Substitutions in a minibinder against small, acid-soluble spore protein I

The target was small, acid-soluble spore protein I from Bacillales.

Target sequence: MDLDLRKAVIHNVKEDTQDQLKDTIVDAIQRGEEKMLPGLGVLFEVIWNHADTQEQKMMLETLEQGLSQA

Starting binder sequence: GRYLSVTVAADDPNATDLAFLMDVIEVVKELLEKYKGKNLTIRVRDENGNVYTLDEFLRIKGLRKVTLDVEIDDQ

The predicted pose of the binder on its target:
Amino acid sequence: MDLDLRKAVIHNVKEDTQDQLKDTIVDAIQRGEEKMLPGLGVLFEVIWNHADTQEQKMMLETLEQGLSQA
Amino acid sequence: GRYLSVTVAADDPNATDLAFLMDVIEVVKELLEKYKGKNLTIRVRDENGNVYTLDEFLRIKGLRKVTLDVEIDDQ
Repeated sequence: MDLDLRKAVIHNVKEDTQDQLKDTIVDAIQRGEEKMLPGLGVLFEVIWNHADTQEQKMMLETLEQGLSQA
Repeated sequence: GRYLSVTVAADDPNATDLAFLMDVIEVVKELLEKYKGKNLTIRVRDENGNVYTLDEFLRIKGLRKVTLDVEIDDQ
């Protein structure tokens, strides 16, 4: 069998409300466990691929500032 | 074919569905590596005895303990 991580994560959260998605993201971050990183990566990929150019620019500006403070 | 079962349970009462999915994925990855070169068929069984394919399990909300029923074949 083949395990498709993108499919697995997307299907797991596809029917979630925005509030449920927020709880999921916050939980994944607060856990600090490496096993959650691929899931967060898939969610970021979905956000990025559905964002327009201005939204992507804002995401990059926030990321750059966050990395400078890390 | 050879058969085995592996139980996966969330120890954290606040686990989200995604956190539990990642627990299950970790076990599935371990099984695929351990039985590399074999053909694995995995079914997910909940505490009520309901049985799902792995694809069906991805959409099931609220599960925090499952048994993976694994059939291992040489091809």

All structures and binding outcomes here were computed rather than measured.

1. The first variant was L21S+N39V+L58S+K61I. Binder L21 and L58 had rested against target A8 and N12, K61 had paired with target D16, and N39 had no steady partner. The change greatly decreased predicted affinity relative to the parent sequence, here the starting binder. No reliable complex emerged, perhaps because the serines left the target helix uncovered and the salt bridge was gone.

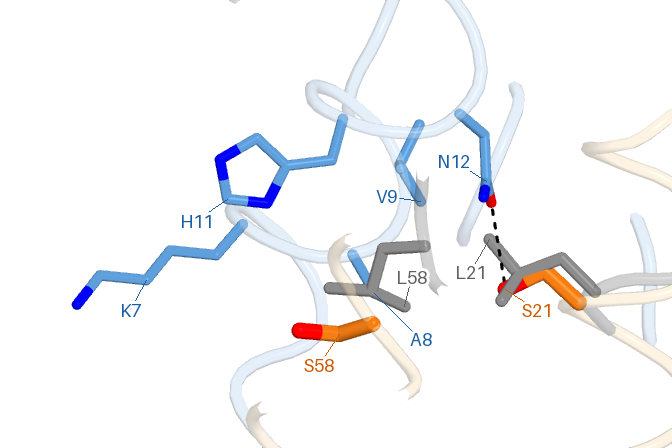
Binder L58S and L21S near target A8, H11 and N12, with old side chains gray, new ones orange and target residues blue. Here and below, any dashes link polar atoms that lie close in one sampled model; a bond that most other predictions lack is treated as absent in the text.

2. In A15D+L21R+V28A, binder A15 had grazed target R31, L21 had met target A8 and N12, and V28 had touched target L3. The variant was predicted to be far less able to bind. Its placement was uncertain, but arginine plausibly suited the small, nonpolar target A8 poorly.

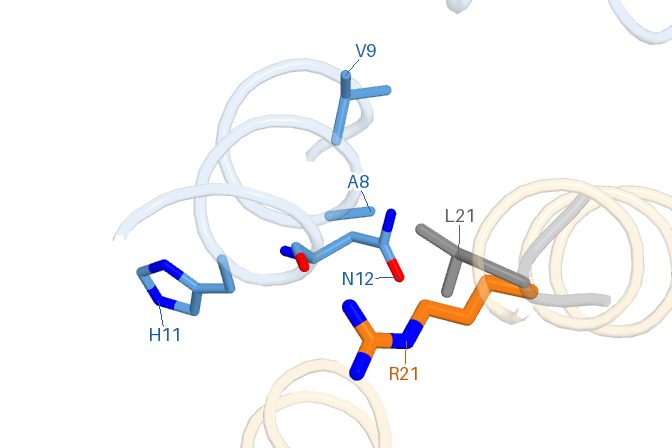
Binder L21R near target A8, V9 and N12.

3. L18F+M22R+L32I altered binder L18, which had lain against target V9, T24 and M36, along with M22 (against target L5 and M36) and L32 (against target M1). Put simply, the modelled binder stuck far less tightly. It found no settled position, possibly because a ring and a charge disrupted the patch around target M36.

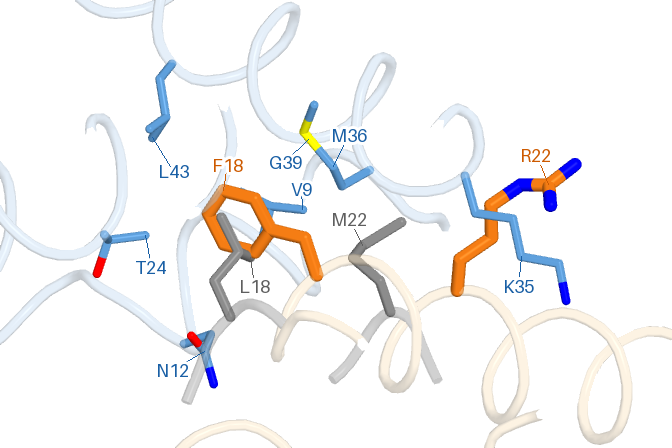
Binder L18F and M22R near target V9, T24 and M36.

4. L18R+M22I+L32W+R59H changed the same nonpolar trio plus binder R59, which had hydrogen-bonded to target H11. It was predicted to weaken binding greatly. There was no dependable structure to inspect, though burying arginine beside target V9 would probably be costly.

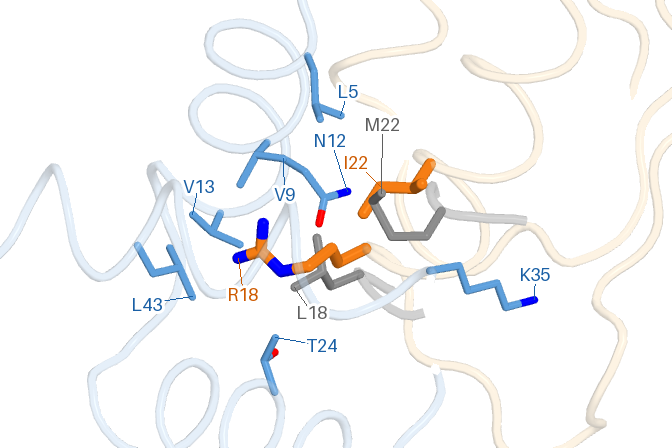
Binder L18R and M22I near target L5, V9 and T24.

5. Next came L18W+D55L+K61H. Binder L18 had sat against target V9, T24 and M36, while D55 and K61 had formed salt bridges with target K7 and D16. Computed affinity fell far below that of the parent sequence. The binding mode was unresolved, and either tryptophan's bulk or the missing charge pairs could have been responsible.

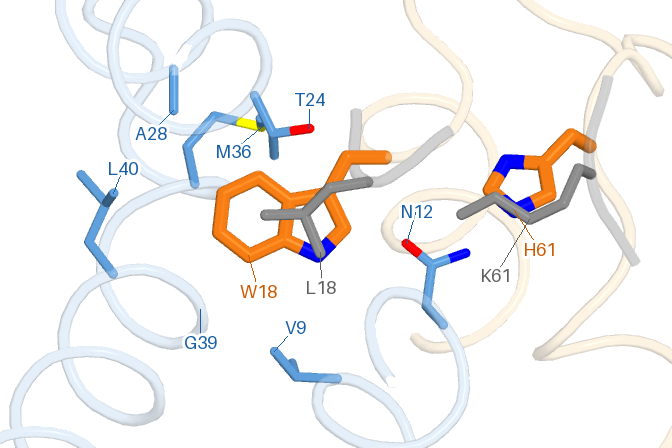
Binder L18W and K61H near target V9, N12 and M36.

6. In D12E+D17Y+L21T+L32Y, binder D12 had paired with target R31, D17 had brushed target N12, L21 had covered target A8 and N12, and L32 had met target M1. This binder was expected to stick far worse than the parent sequence. No clear complex formed, and threonine may have been too short and polar to replace leucine.

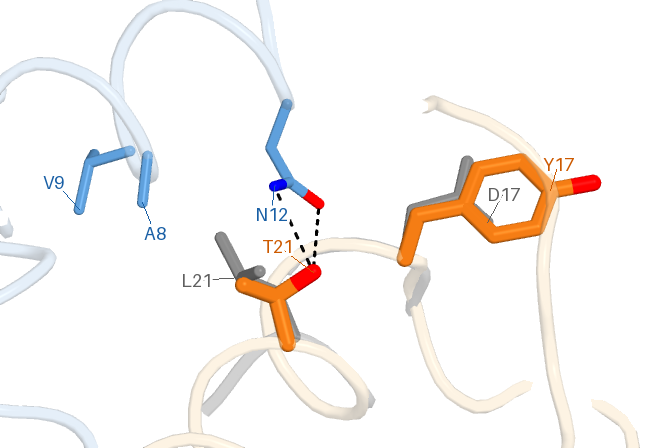
Binder L21T and D17Y near target A8, V9 and N12.

7. L21R+M22F+L58Q replaced both binder leucines over target A8 and the methionine against target L5 and M36. The change sharply decreased predicted affinity. The new contacts could not be established, but two polar side chains probably made a poor cover for that alanine.

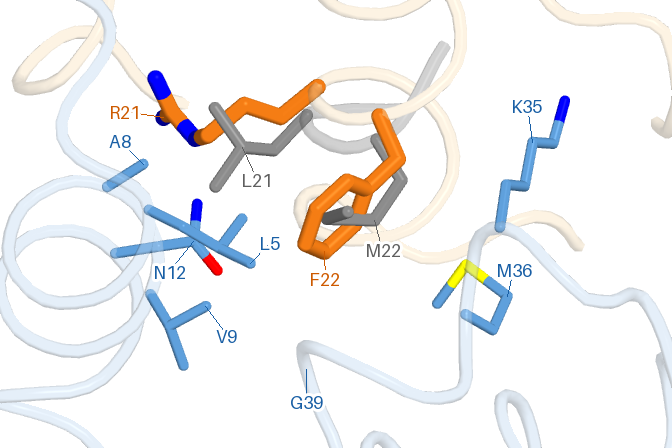
Binder M22F and L21R near target L5, A8 and M36.

8. In D12Q+L18S+L40E+R59D, binder D12 and R59 had made polar contacts with target R31 and H11, L18 had adjoined target V9, T24 and M36, and L40 had skimmed target M1. The variant was predicted to be much less able to bind. It lacked a trustworthy placement, and serine may have left a cavity while the other substitutions upset the charge pattern.

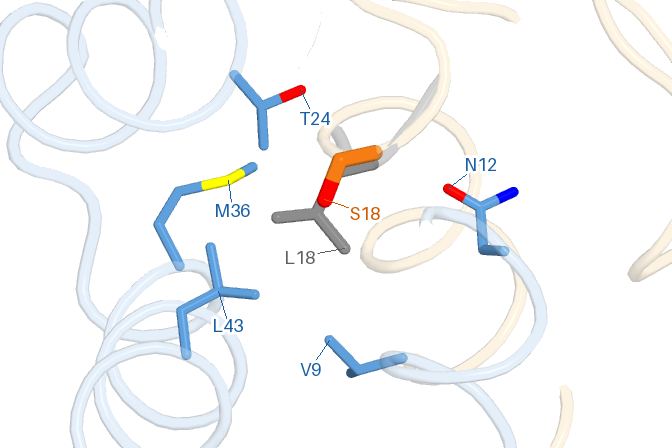
Binder L18S near target V9, T24 and M36.

9. N14D+M22R+K29I+K61Q altered binder N14 (lightly touching target D27 and R31), M22 (against target L5 and M36), K29 (against target L3) and K61 (paired with target D16). The modelled binder stuck far less tightly. As in variant 3, no definite complex emerged, consistent with arginine being unwelcome among nonpolar neighbours.

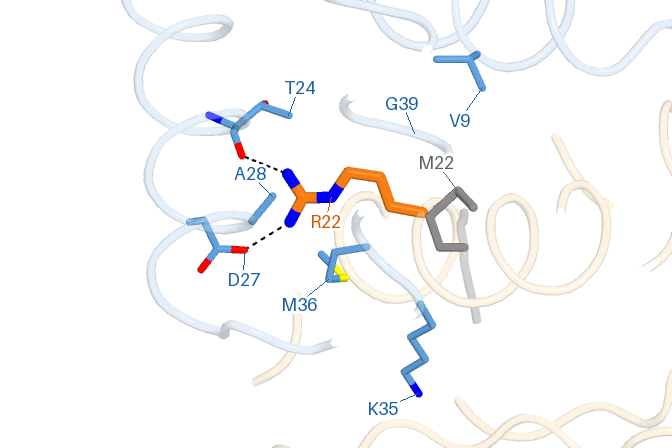
Binder M22R near target K35, M36 and G39.

10. In T16K+M22D+R59M, binder T16 and R59 had hydrogen-bonded to target D27 and H11, and M22 had contacted target L5 and M36. The combination was predicted to weaken binding greatly. The geometry was uncertain, but stripping water from an aspartate at the methionine's site was a likely penalty.

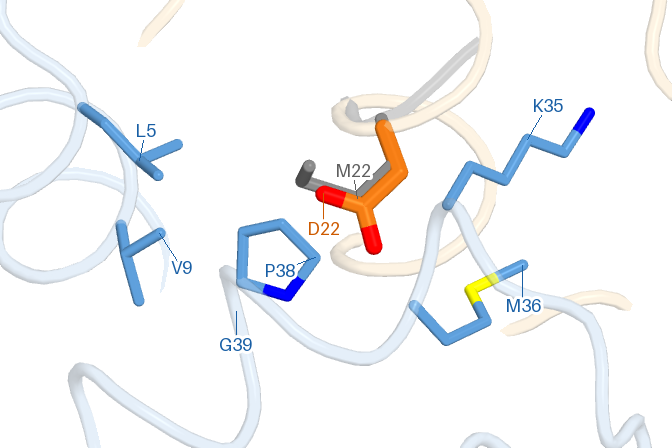
Binder M22D near target L5, M36 and P38.

11. Next came T16W+L18Y+L21N+L54W. Binder T16 had engaged target D27, L18 and L21 had covered the surface around target A8, V9 and T24, and L54 had grazed target M1 and L3. Computed affinity was lowered greatly. The binder could not be placed reliably, perhaps because the aromatic rings crowded the interface while asparagine removed nonpolar contact.

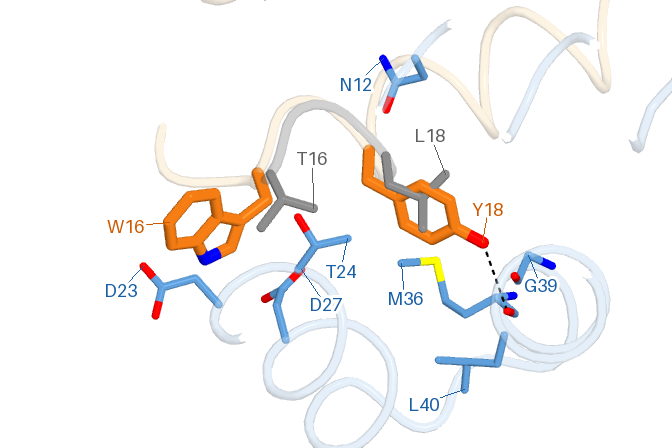
Binder L18Y and T16W near target T24, D27 and M36.

12. In A9E+T16S+L58Y, binder A9 had no steady partner, T16 had hydrogen-bonded to target D27, and L58 had lain on target A8 and H11, its backbone bonding to target N12. This binder was predicted to stick far better than the parent sequence and replaced it. Y58 kept the target A8 and N12 contacts but lost H11, S16 only brushed target T24 and D27, and E9 found no partner. Elsewhere, the binder L18 backbone gained a hydrogen bond to target N12, I25 reached target L3, and D12 replaced A19 in packing against target R31. The binder may have seated better overall, since the substituted residues' own contacts did not explain the gain.

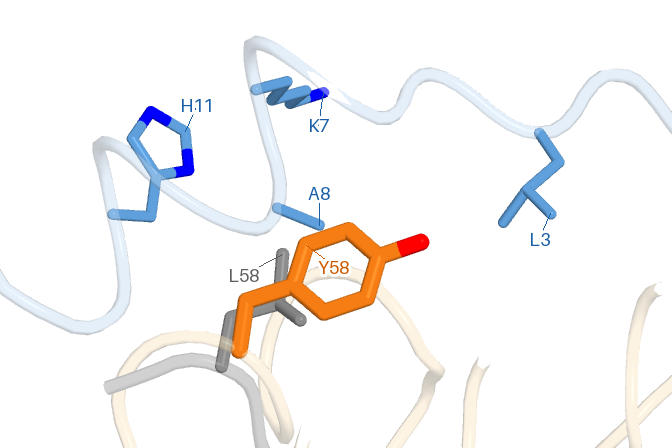
Binder L58Y near target K7, A8 and H11.

13. M22H+I42V+D55E was built on the new parent sequence, where binder M22 had nestled among target L5, K35, M36 and P38, I42 had touched target M1, and D55 had paired with target K7. The change decreased predicted affinity. V42 and E55 kept their partners, while H22 hydrogen-bonded to the target K35 backbone but lost target L5 and P38. That bond probably did not repay the lost packing.

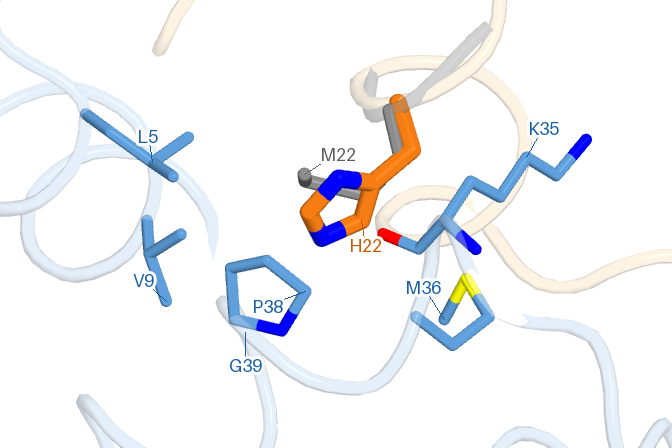
Binder M22H near target L5, K35, M36 and P38.

14. In L18P+D23V+I25L+R59K, binder L18 had contacted target V9, N12, T24 and M36, while D23, I25 and R59 had engaged target K35, L3 and H11, respectively. The variant was predicted to be far less able to bind. P18, lacking an amide hydrogen, lost the backbone bond to target N12. The salt bridge to target K35 and hydrogen bond to target H11 also disappeared, and L25 made only glancing contacts, so several losses probably added up.

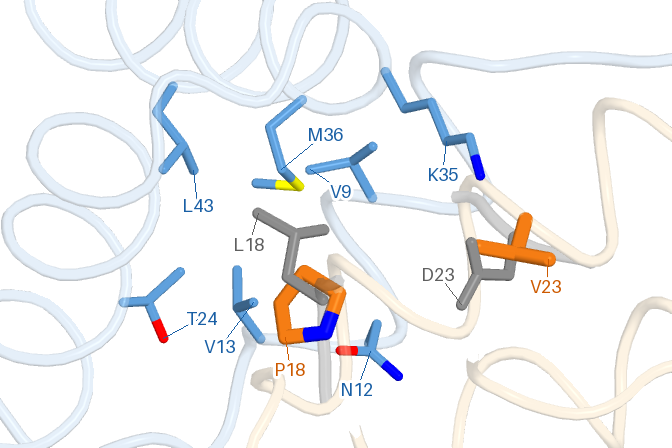
Binder L18P and D23V near target N12, T24 and K35.

15. L18A+L40I+L54Y+K61R changed binder L18 (against target V9, T24 and M36), L40 and L54 (both near target M1) and K61 (bonded to target N12 and D16). The modelled binder stuck much less tightly. No convincing complex formed, and alanine was plausibly too small for the leucine's site.

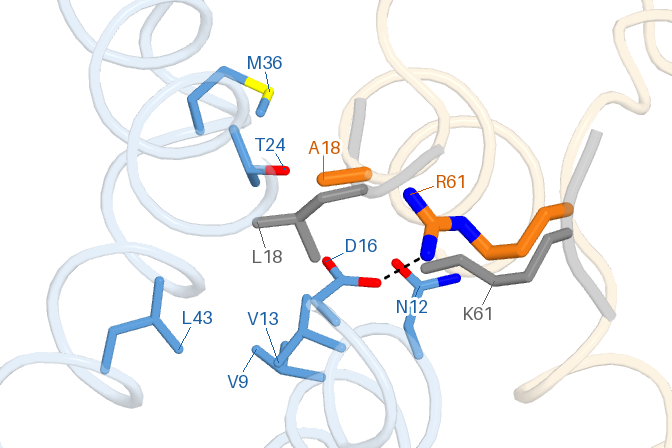
Binder L18A and K61R near target V9, D16 and T24.

16. In D23E+L54Y+Y58I, binder D23 had paired with target K35, L54 had touched target M1, and Y58 had met target A8 and N12. The combination was predicted to weaken binding. Y54 added target L3 and I58 added target K7 and H11, but E23 lost the salt bridge, and binder positions 18 and 58 each lost a backbone bond to target N12. The wider packing apparently could not compensate.

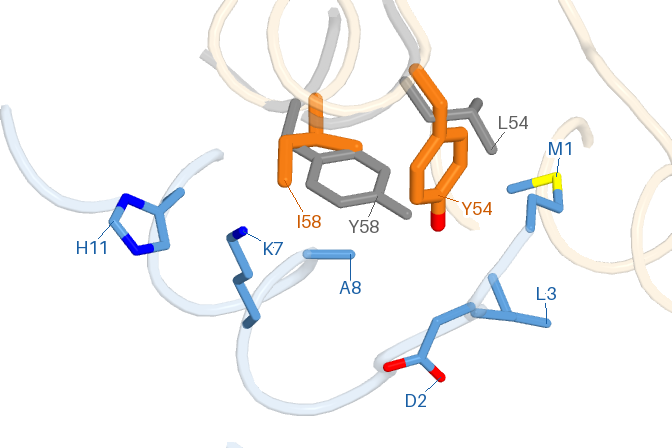
Binder Y58I and L54Y near target M1, L3, K7 and A8.

17. Next came L21A+M22G+I42V. Binder L21 had covered target A8, V9 and N12, M22 had filled the space by target L5, M36 and P38, and I42 had met target M1. Computed affinity fell far below that of the parent sequence. The binder had no well-defined position, probably because central packing was removed, and glycine may also have loosened its helix.

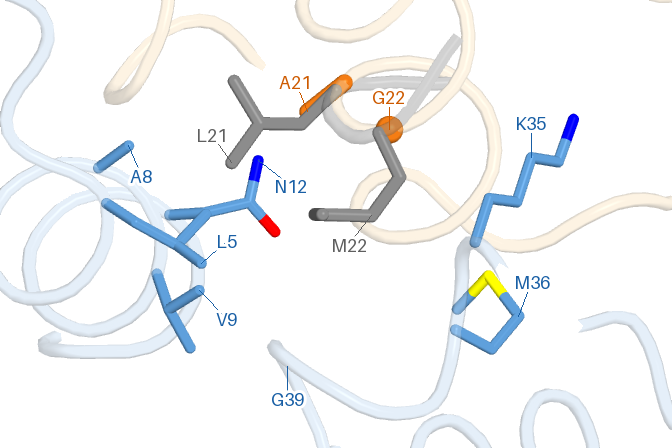
Binder M22G and L21A near target L5, A8 and M36.

18. In N14G+A15M+D23S+L32M, binder N14 and A15 had grazed target R31, D23 had paired with target K35, and L32 had touched target M1. This binder was predicted to stick better than the parent sequence and replaced it. M15 lay against target R31, S23 hydrogen-bonded to target K35, and M32 reached both target M1 and L3. The flexible methionines may have added enough peripheral packing to offset binder L18 losing target M36 and binder D11 approaching the like-charged target E33, though no substitution was tested alone.

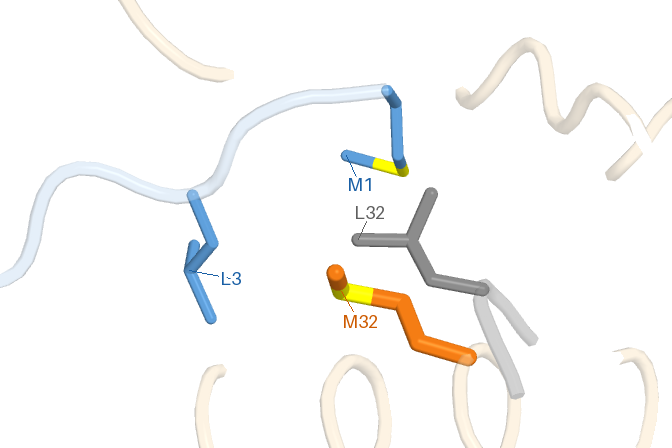
Binder L32M near target M1 and L3.

Variant 18 was the best overall. It carried A9E+N14G+A15M+T16S+D23S+L32M+L58Y and was predicted to bind far better than the starting binder, with a confidently modelled interface.

Final binder sequence: GRYLSVTVEADDPGMSDLAFLMSVIEVVKELMEKYKGKNLTIRVRDENGNVYTLDEFYRIKGLRKVTLDVEIDDQ

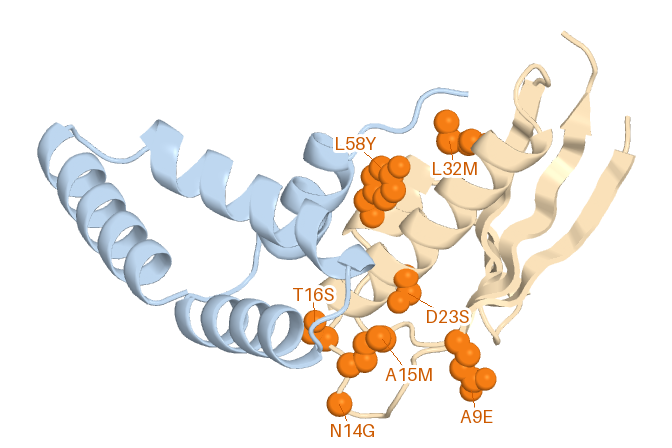
The whole final complex, with the target pale blue, the binder pale orange and side chains that differ from the start as orange spheres.

The predictions favored a nonpolar centre: binder L18 against target V9, V13 and T24, L21 over target A8 and N12, and M22 among target L5, M36, P38 and G39. Every variant that altered any of these fared worse, although always alongside other substitutions.

Around that centre, the favored design kept salt bridges from binder D12, D55 and K61 to target R31, K7 and D16, a hydrogen bond from R59 to target H11, and backbone bonds from positions 18 and 58 to target N12. The predicted gains came from peripheral combinations that included tyrosine at binder position 58, serines at 16 and 23, and methionines at 15 and 32. The predictions argued against putting charged, polar, aromatic or much smaller residues in place of the central leucines and methionine, and against sacrificing the backbone bonds to target N12.